Mutations in a minibinder against a deazaflavin-dependent oxidoreductase

The target was a nitroreductase family deazaflavin-dependent oxidoreductase from a Chloroflexia bacterium.

Target sequence: MPFPRIVAKTNRYWTNPVARRLAGRFPPFILIRHIGRRSGRRYETPVWAFRQPDGFLIVLTYGPGAEWVRNLFTAGSCDGVYGGVTYALTEARIVESDPRSQPLPWFVQWAVGLIGVRHFLYVTARNPNEE

Starting binder sequence: QEREIVLRPNEEYSAEAIAIEEEQKRRLDEAERAVARLVAATGGSPELQLLLFTLRPLKMQEAPYD

All structures and effects described here were predicted by a structural model and, though plausible, have not been checked by experiment.

The first variant carried p.Thr54Asn and p.Ala63His. Thr54, in the binder's second helix, had rested against target Trp48, Phe107, Val108 and Ala111, and Ala63, in its C-terminal loop, against target Thr45 and Trp68. Predicted binding was reduced. Asn54 lay by target Pro28, Phe29 and Trp48, while His63 moved to target Tyr62. Either larger side chain may have fitted the original site poorly, and the starting sequence remained the working design.

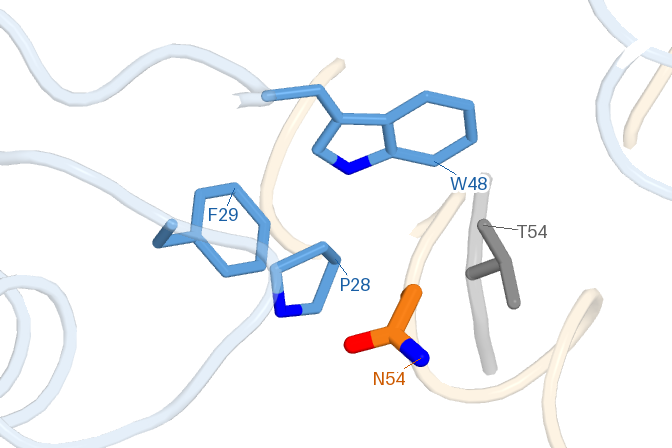
Binder p.Thr54Asn near target Pro28, Phe29 and Trp48, with the old side chain overlaid in gray, the new one in orange and target residues in blue. These views use one predicted model apiece and draw its polar contacts as dashes; the discussion ignores those that don't recur across predictions.

Next came p.Gln24Leu, p.Leu50Ile and p.Glu62Ala. Binder Gln24, in the first helix, had hydrogen-bonded to the target's Ile115 backbone and, like binder Glu62, touched target Tyr62. Leu50 had met target Trp106 and Phe107. The calculation strongly disfavored this variant. Binder Leu24 and Ala62 still reached target Tyr62, but Ile50 made no steady contact and the binder shifted. Leucine's side chain cannot hydrogen-bond, which may have compounded the lost packing.

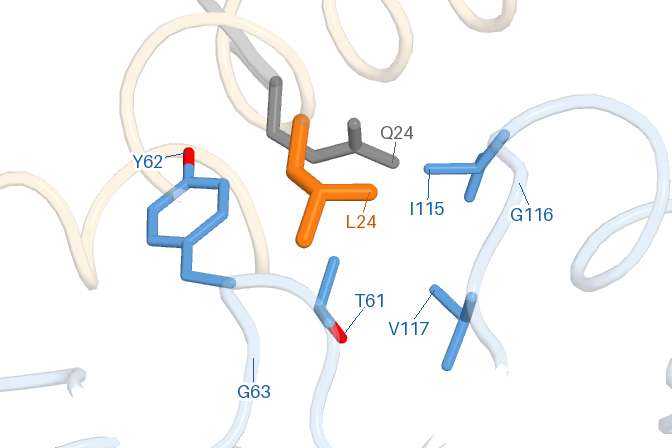
Binder p.Gln24Leu beside target Tyr62 and Ile115.

Another variant combined p.Glu11Gln, p.Glu47Val and p.Leu50Ser. Binder Glu11 had grazed target Arg37 and Arg70, Glu47 had touched target Trp110, and Leu50 target Trp106 and Phe107. Predicted binding was essentially unchanged, and the mutations were not kept. Gln11 had no lasting contact, Val47 retained target Trp110, and Ser50 retained target Phe107. A large hydrophobic residue at binder position 50 therefore seemed dispensable.

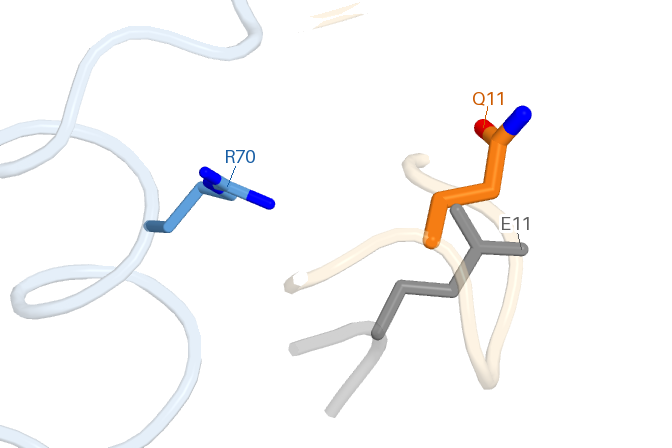
Binder p.Glu11Gln near target Arg70.

The mutations p.Glu22Asp, p.Ala31Ser and p.Leu58Val followed. Binder Glu22 had no steady partner and Ala31 had brushed target Ile115, whereas Leu58 had packed against target Trp48 and Val59, its backbone bonding to target Thr61. Predicted binding fell sharply. Asp22 stayed free and Ser31 met target Leu114. Val58 touched target Trp48 and Thr61 but lost Val59 and the hydrogen bond, suggesting that valine was too short for this hydrophobic site.

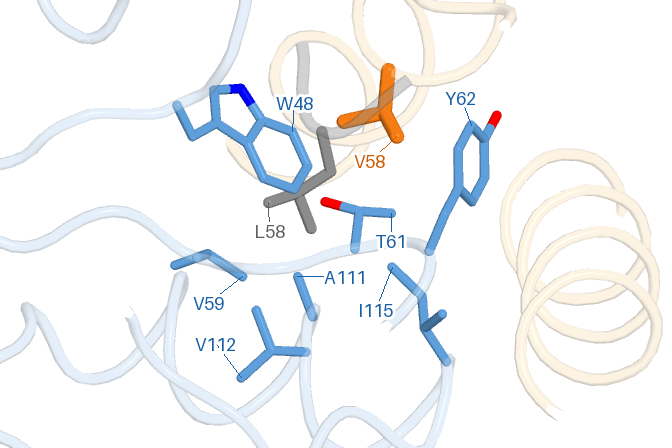
Binder p.Leu58Val among target Trp48, Val59 and Thr61.

In the binder's first helix, p.Ala17Tyr and p.Glu21Tyr replaced an alanine that had scarcely reached target Gly65 and a glutamate lying against target Tyr62. The pair was predicted to boost binding and entered the working design. Tyr17 covered target Pro64 and Gly65, and Tyr21 met target Tyr62 and Ala66. Broad aromatic rings probably suited this loop, whose small residues leave room for close packing, though the two contributions could not be separated.

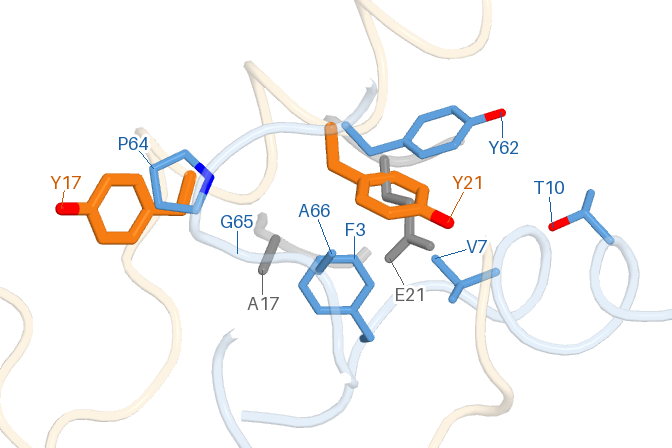
Binder p.Ala17Tyr and p.Glu21Tyr by target Tyr62, Pro64, Gly65 and Ala66.

Onto that design went p.Glu23Arg, p.Gln24Asn and p.Glu62Tyr. Binder Glu23 had been free, Gln24 had touched target Tyr62 and Val117 and bonded to the Ile115 backbone, and Glu62 had leaned on target Tyr62. The calculation disfavored the combination. Arg23 and Asn24 bonded to the target backbone at Gly116 and Thr61 respectively, but the new tyrosine only skimmed the surface, and binder Leu50 left its aromatic partners. The added bonds apparently did not repay the lost packing.

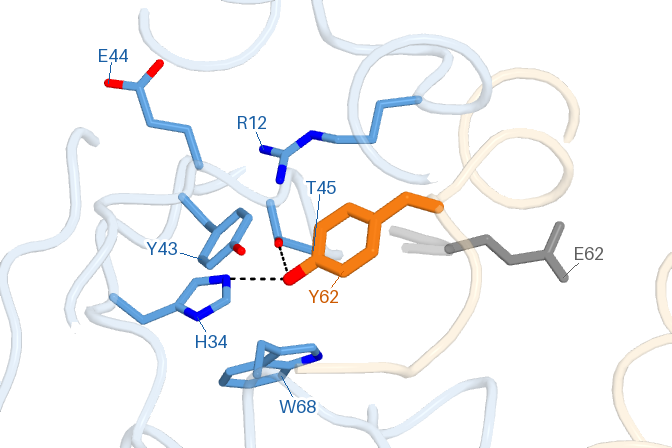
Binder p.Glu62Tyr near target Arg12, Tyr43 and Thr45, with the old binder overlaid on the new pose.

The next variant held p.Glu47Met, p.Ala63Ser and p.Tyr65Thr. Binder Glu47 had lightly touched target Trp110, Ala63 had sat on target Thr45 and Trp68, and Tyr65 on target Glu67. Predicted binding stayed about level, so the working design stood. Met47 packed against target Trp106 and Trp110, Ser63 added a bond to the target's Trp68 backbone, and Thr65 kept target Glu67. The contacts did not explain why these additions brought no gain.

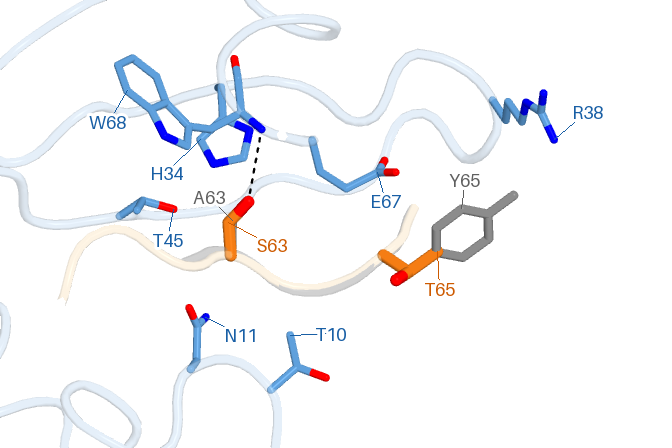
Binder p.Ala63Ser and p.Tyr65Thr beside target Thr45, Glu67 and Trp68.

With p.Glu62Tyr and p.Tyr65Pro, the binder changed loop residues that had contacted target Tyr62 and Glu67 respectively. Predicted binding was greatly reduced. The new tyrosine turned to target Val7 and Asn11, Pro65 hardly reached target Glu67, and binder Leu50 and Leu51 lost some packing. A rearranged loop may have disturbed the seating of the second helix.

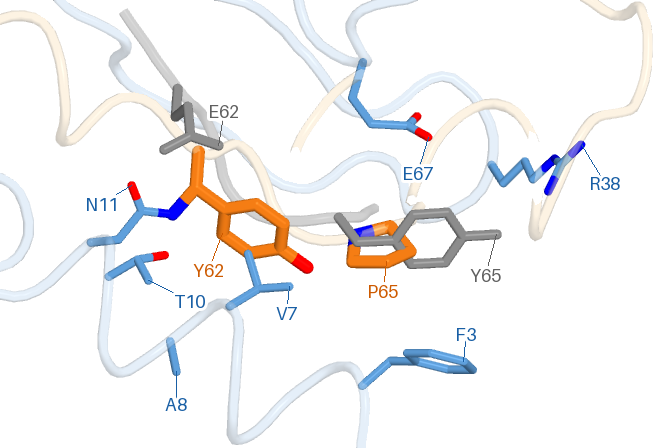
Binder p.Glu62Tyr and p.Tyr65Pro with target Val7, Asn11 and Glu67.

A further variant joined p.Gln24Asn, p.Met60Leu and p.Ala63Ser. Binder Gln24 had engaged target Tyr62, Ile115 and Val117, Met60 target Trp14 and Phe29, and Ala63 target Thr45 and Trp68. Together the mutations were predicted to diminish binding. Asn24 bonded to the target's Thr61 backbone, Leu60 had no stable contact, and Ser63 moved to target Glu67. Losing the reach of glutamine or the flexibility of methionine could have been responsible.

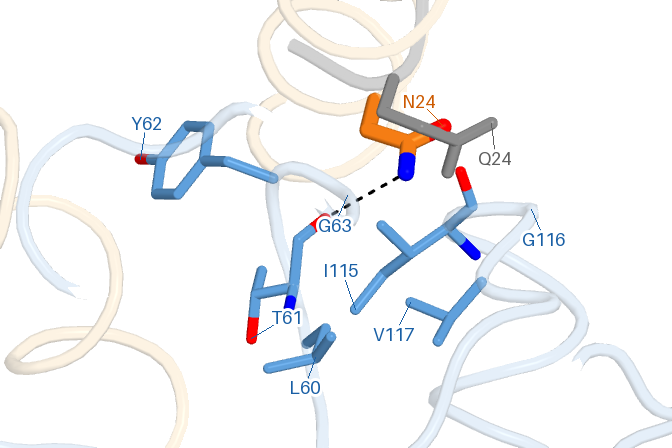
Binder p.Gln24Asn among target Thr61, Tyr62 and Ile115.

Then p.Leu28Ala, p.Ala63Ser and p.Tyr65Pro were made together. Binder Leu28, in the first helix, had packed against target Tyr62 and Ile115, Ala63 against target Thr45 and Trp68, and Tyr65 against target Glu67. Predicted binding improved, and all three passed into the working design. Ala28 kept target Ile115, Ser63 kept target Thr45, and Pro65 grazed target Tyr43 and Glu67. The target's Ile115 backbone now bonded to binder Arg27 rather than Gln24, and binder Glu62 formed a salt bridge with target Arg12. A smaller helix residue and a stiffer loop may have let the binder settle differently, but Ser63 and Pro65 had both appeared in disfavored variants, so no single mutation could be credited.

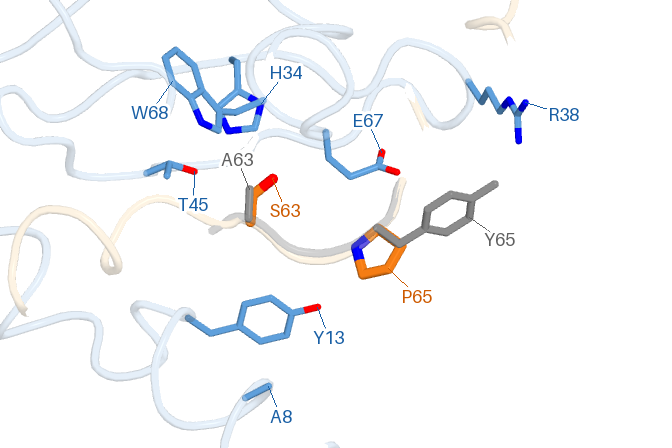
Binder p.Ala63Ser and p.Tyr65Pro near target Thr45, Glu67 and Trp68.

The same loop next received p.Ser63Pro and p.Pro65Tyr, where the serine had touched target Thr45 and the proline had skirted target Tyr43 and Glu67. This variant was disfavored by the calculation. Pro63 lay against target Glu67 and Trp68, Tyr65 made only glancing contacts, and binder Met60 exchanged target Trp14 for Phe29. Moving the proline probably changed the loop's preferred shape.

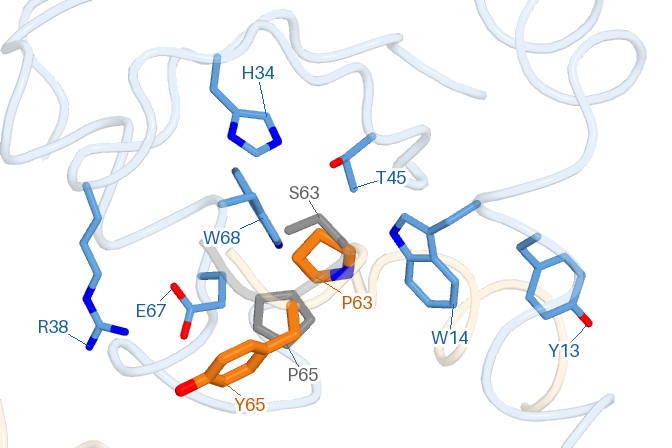
Binder p.Ser63Pro and p.Pro65Tyr with target Arg38, Thr45, Glu67 and Trp68.

Toward the binder's N-terminus came p.Glu2Arg and p.Glu12Arg. Glu2 had touched target Val95 and Ser97 and bonded to target Gln102, while Glu12 had no regular partner. The calculation showed no clear preference, and neither mutation was retained. Neither arginine held a target contact, suggesting that the interactions of Glu2 contributed little.

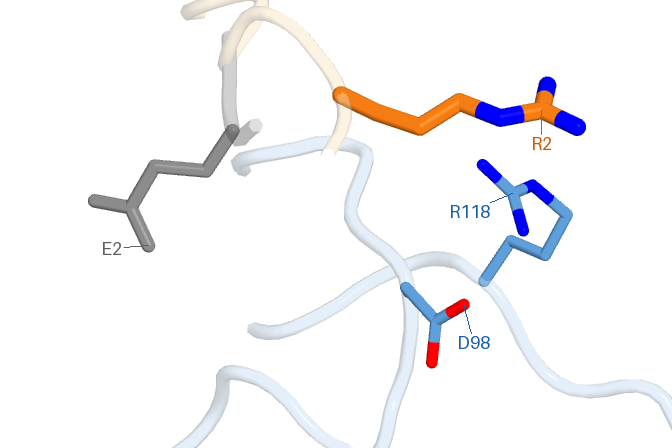
Binder p.Glu2Arg with target Asp98 and Arg118, the old binder overlaid on the new pose.

The following variant paired p.Glu4Val with p.Gln61Ile. Binder Glu4 had rested on target Arg93. Binder Gln61 had nestled among target Val47, Thr61 and Tyr62, hydrogen-bonding to target Val59 and Thr61 and, through its own backbone, to Trp68. Predicted binding declined. Val4 only brushed the target, and Ile61 kept just target Val47. The lost bonds were the likelier cause, since isoleucine has no side-chain amide to supply the target's polar groups with partners.

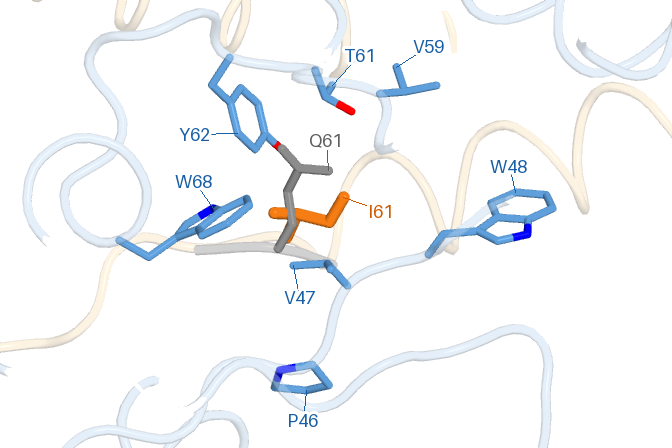
Binder p.Gln61Ile among target Val47, Val59, Thr61 and Trp68.

The mutations p.Gln1Glu and p.Ser63Leu altered the binder's first residue, which had hovered by target Glu96 and Ser97, and the serine on target Thr45. They were predicted to diminish binding. Glu1 remained peripheral, Leu63 moved to target Glu67, and binder Glu62 lost its salt bridge to target Arg12. Leucine's bulk may have displaced the loop, although added negative charge near target Glu96 could also have mattered.

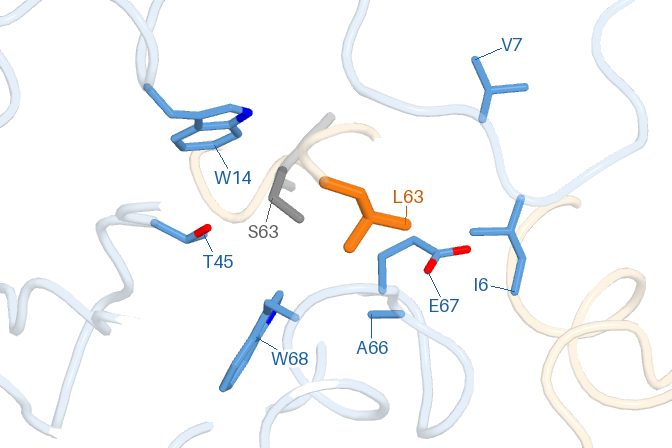
Binder p.Ser63Leu near target Thr45, Glu67 and Trp68.

Next were p.Tyr13Phe, p.Leu55Glu and p.Gln61Ser. Binder Tyr13 had made no steady contact, Leu55 had packed against target Ala111 and Ile115, and Gln61 had bonded to target Val59, Thr61 and Trp68. Predicted binding dropped steeply. The model could not place the binder reliably, so no new contacts could be read. A charge facing a hydrophobic patch and a serine too short to replace glutamine were both plausible causes.

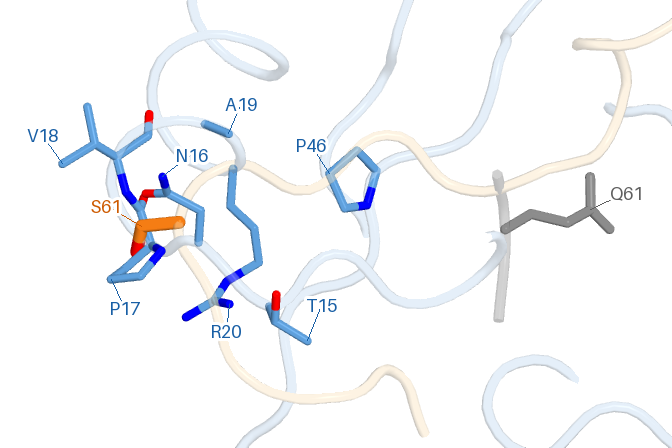
Binder p.Gln61Ser, with the variant overlaid on the earlier pose and target Thr15 to Arg20 and Pro46 drawn.

Another variant brought p.Glu4Lys, p.Arg27Met and p.Pro57Val. Binder Glu4 had touched target Arg93, Arg27 had packed against and bonded to target Ile115, and Pro57 had lain on target Phe29 and Trp48. Predicted binding was about the same, and the working design was left alone. Lys4 merely grazed target Ile94, and binder Glu2 and Arg3 lost hydrogen bonds. Met27 and Val57 preserved their predecessors' packing, which may have been what mattered at those sites.

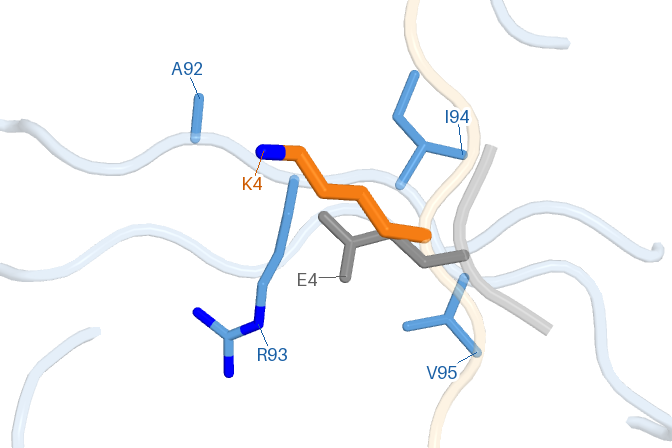
Binder p.Glu4Lys beside target Arg93 and Ile94.

The set p.Glu47Tyr, p.Gln61Met and p.Glu62Gln followed. Binder Glu47 had touched target Trp110, Gln61 had held its bonds around target Thr61, and Glu62 had paired with target Arg12 while contacting target Tyr13 and Tyr62. The calculation disfavored the set. Tyr47 stayed on target Trp110, but Met61 kept only target Val47, and Gln62 only target Tyr62. Similar size apparently could not substitute for the amide at binder position 61, the charge at 62, or both.

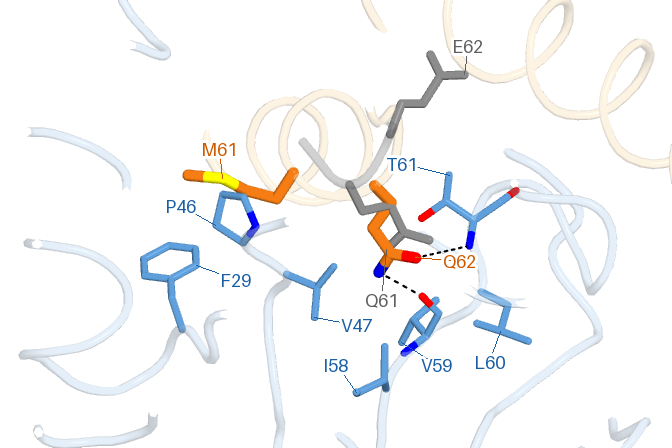
Binder p.Gln61Met and p.Glu62Gln with target Val47, Val59 and Thr61.

With p.Tyr21Gln and p.Glu62Arg, the binder exchanged the ring on target Tyr62 and Ala66 and the glutamate paired with target Arg12. Predicted binding was reduced. Both new residues made only faint contacts. Glutamine probably covered the target loop less well, and the arginine may have been repelled by target Arg12.

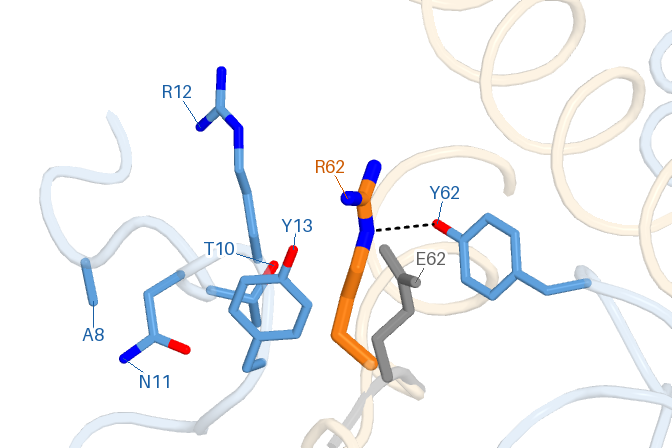
Binder p.Glu62Arg near target Thr10, Asn11 and Arg12.

The mutations p.Arg27Ala, p.Gln61Ala and p.Glu62Leu were also combined. Binder Arg27 had bonded to target Ile115, Gln61 to target Val59, Thr61 and Trp68, and Glu62 to target Arg12. This variant was predicted to bind less well. Ala27, Ala61 and Leu62 touched target Ile115, Val47 and Tyr62 respectively, without any of those bonds. Nonpolar packing alone seemed insufficient here.

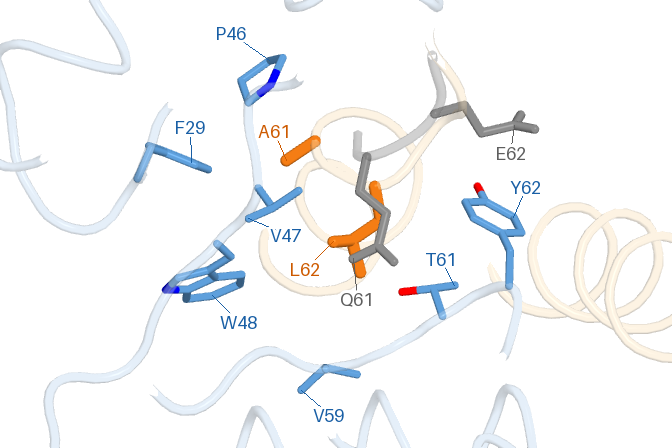
Binder p.Gln61Ala and p.Glu62Leu among target Val47, Thr61 and Tyr62.

The best design overall carried p.Ala17Tyr, p.Glu21Tyr, p.Leu28Ala, p.Ala63Ser and p.Tyr65Pro. Its predicted binding was much improved over the start, and its interface was modelled with confidence.

Final binder sequence: QEREIVLRPNEEYSAEYIAIYEEQKRRADEAERAVARLVAATGGSPELQLLLFTLRPLKMQESPPD

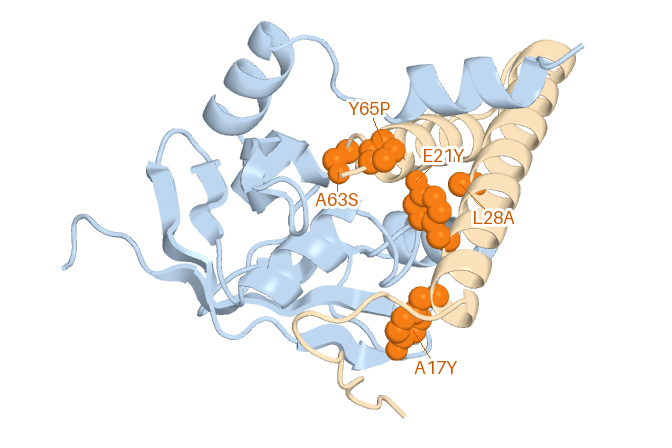
The whole final complex, with the target in pale blue, the binder in pale orange and side chains that differ from the start as orange spheres.

The predictions favored a binder anchored by the end of its second helix and the loop after it. They preferred leucine at binder position 58 against target Trp48 and Val59, glutamine at 61 bonding to target Val59 and Thr61, and glutamate at 62 beside target Arg12. In the first helix, they favored tyrosines at 17 and 21 over the target loop from Tyr62 to Ala66, along with glutamine at 24. Binder Thr54 and Leu55 covered the hydrophobic surface around target Ala111, and Met60 met target Trp14. Small residues at binder positions 28 and 63 were favored together with proline at 65, while positions 2, 4, 11, 12, 27, 47, 50 and 57 each tolerated a replacement.

The calculation disfavored variants that replaced binder Gln24, Gln61 or Glu62, shortened Leu58, placed a charge at 55, or put histidine, leucine or proline at 63. Because every variant carried more than one mutation, these preferences for individual positions remained inferences, best supported at binder positions 61 and 62, where many different replacements accompanied reduced predicted binding.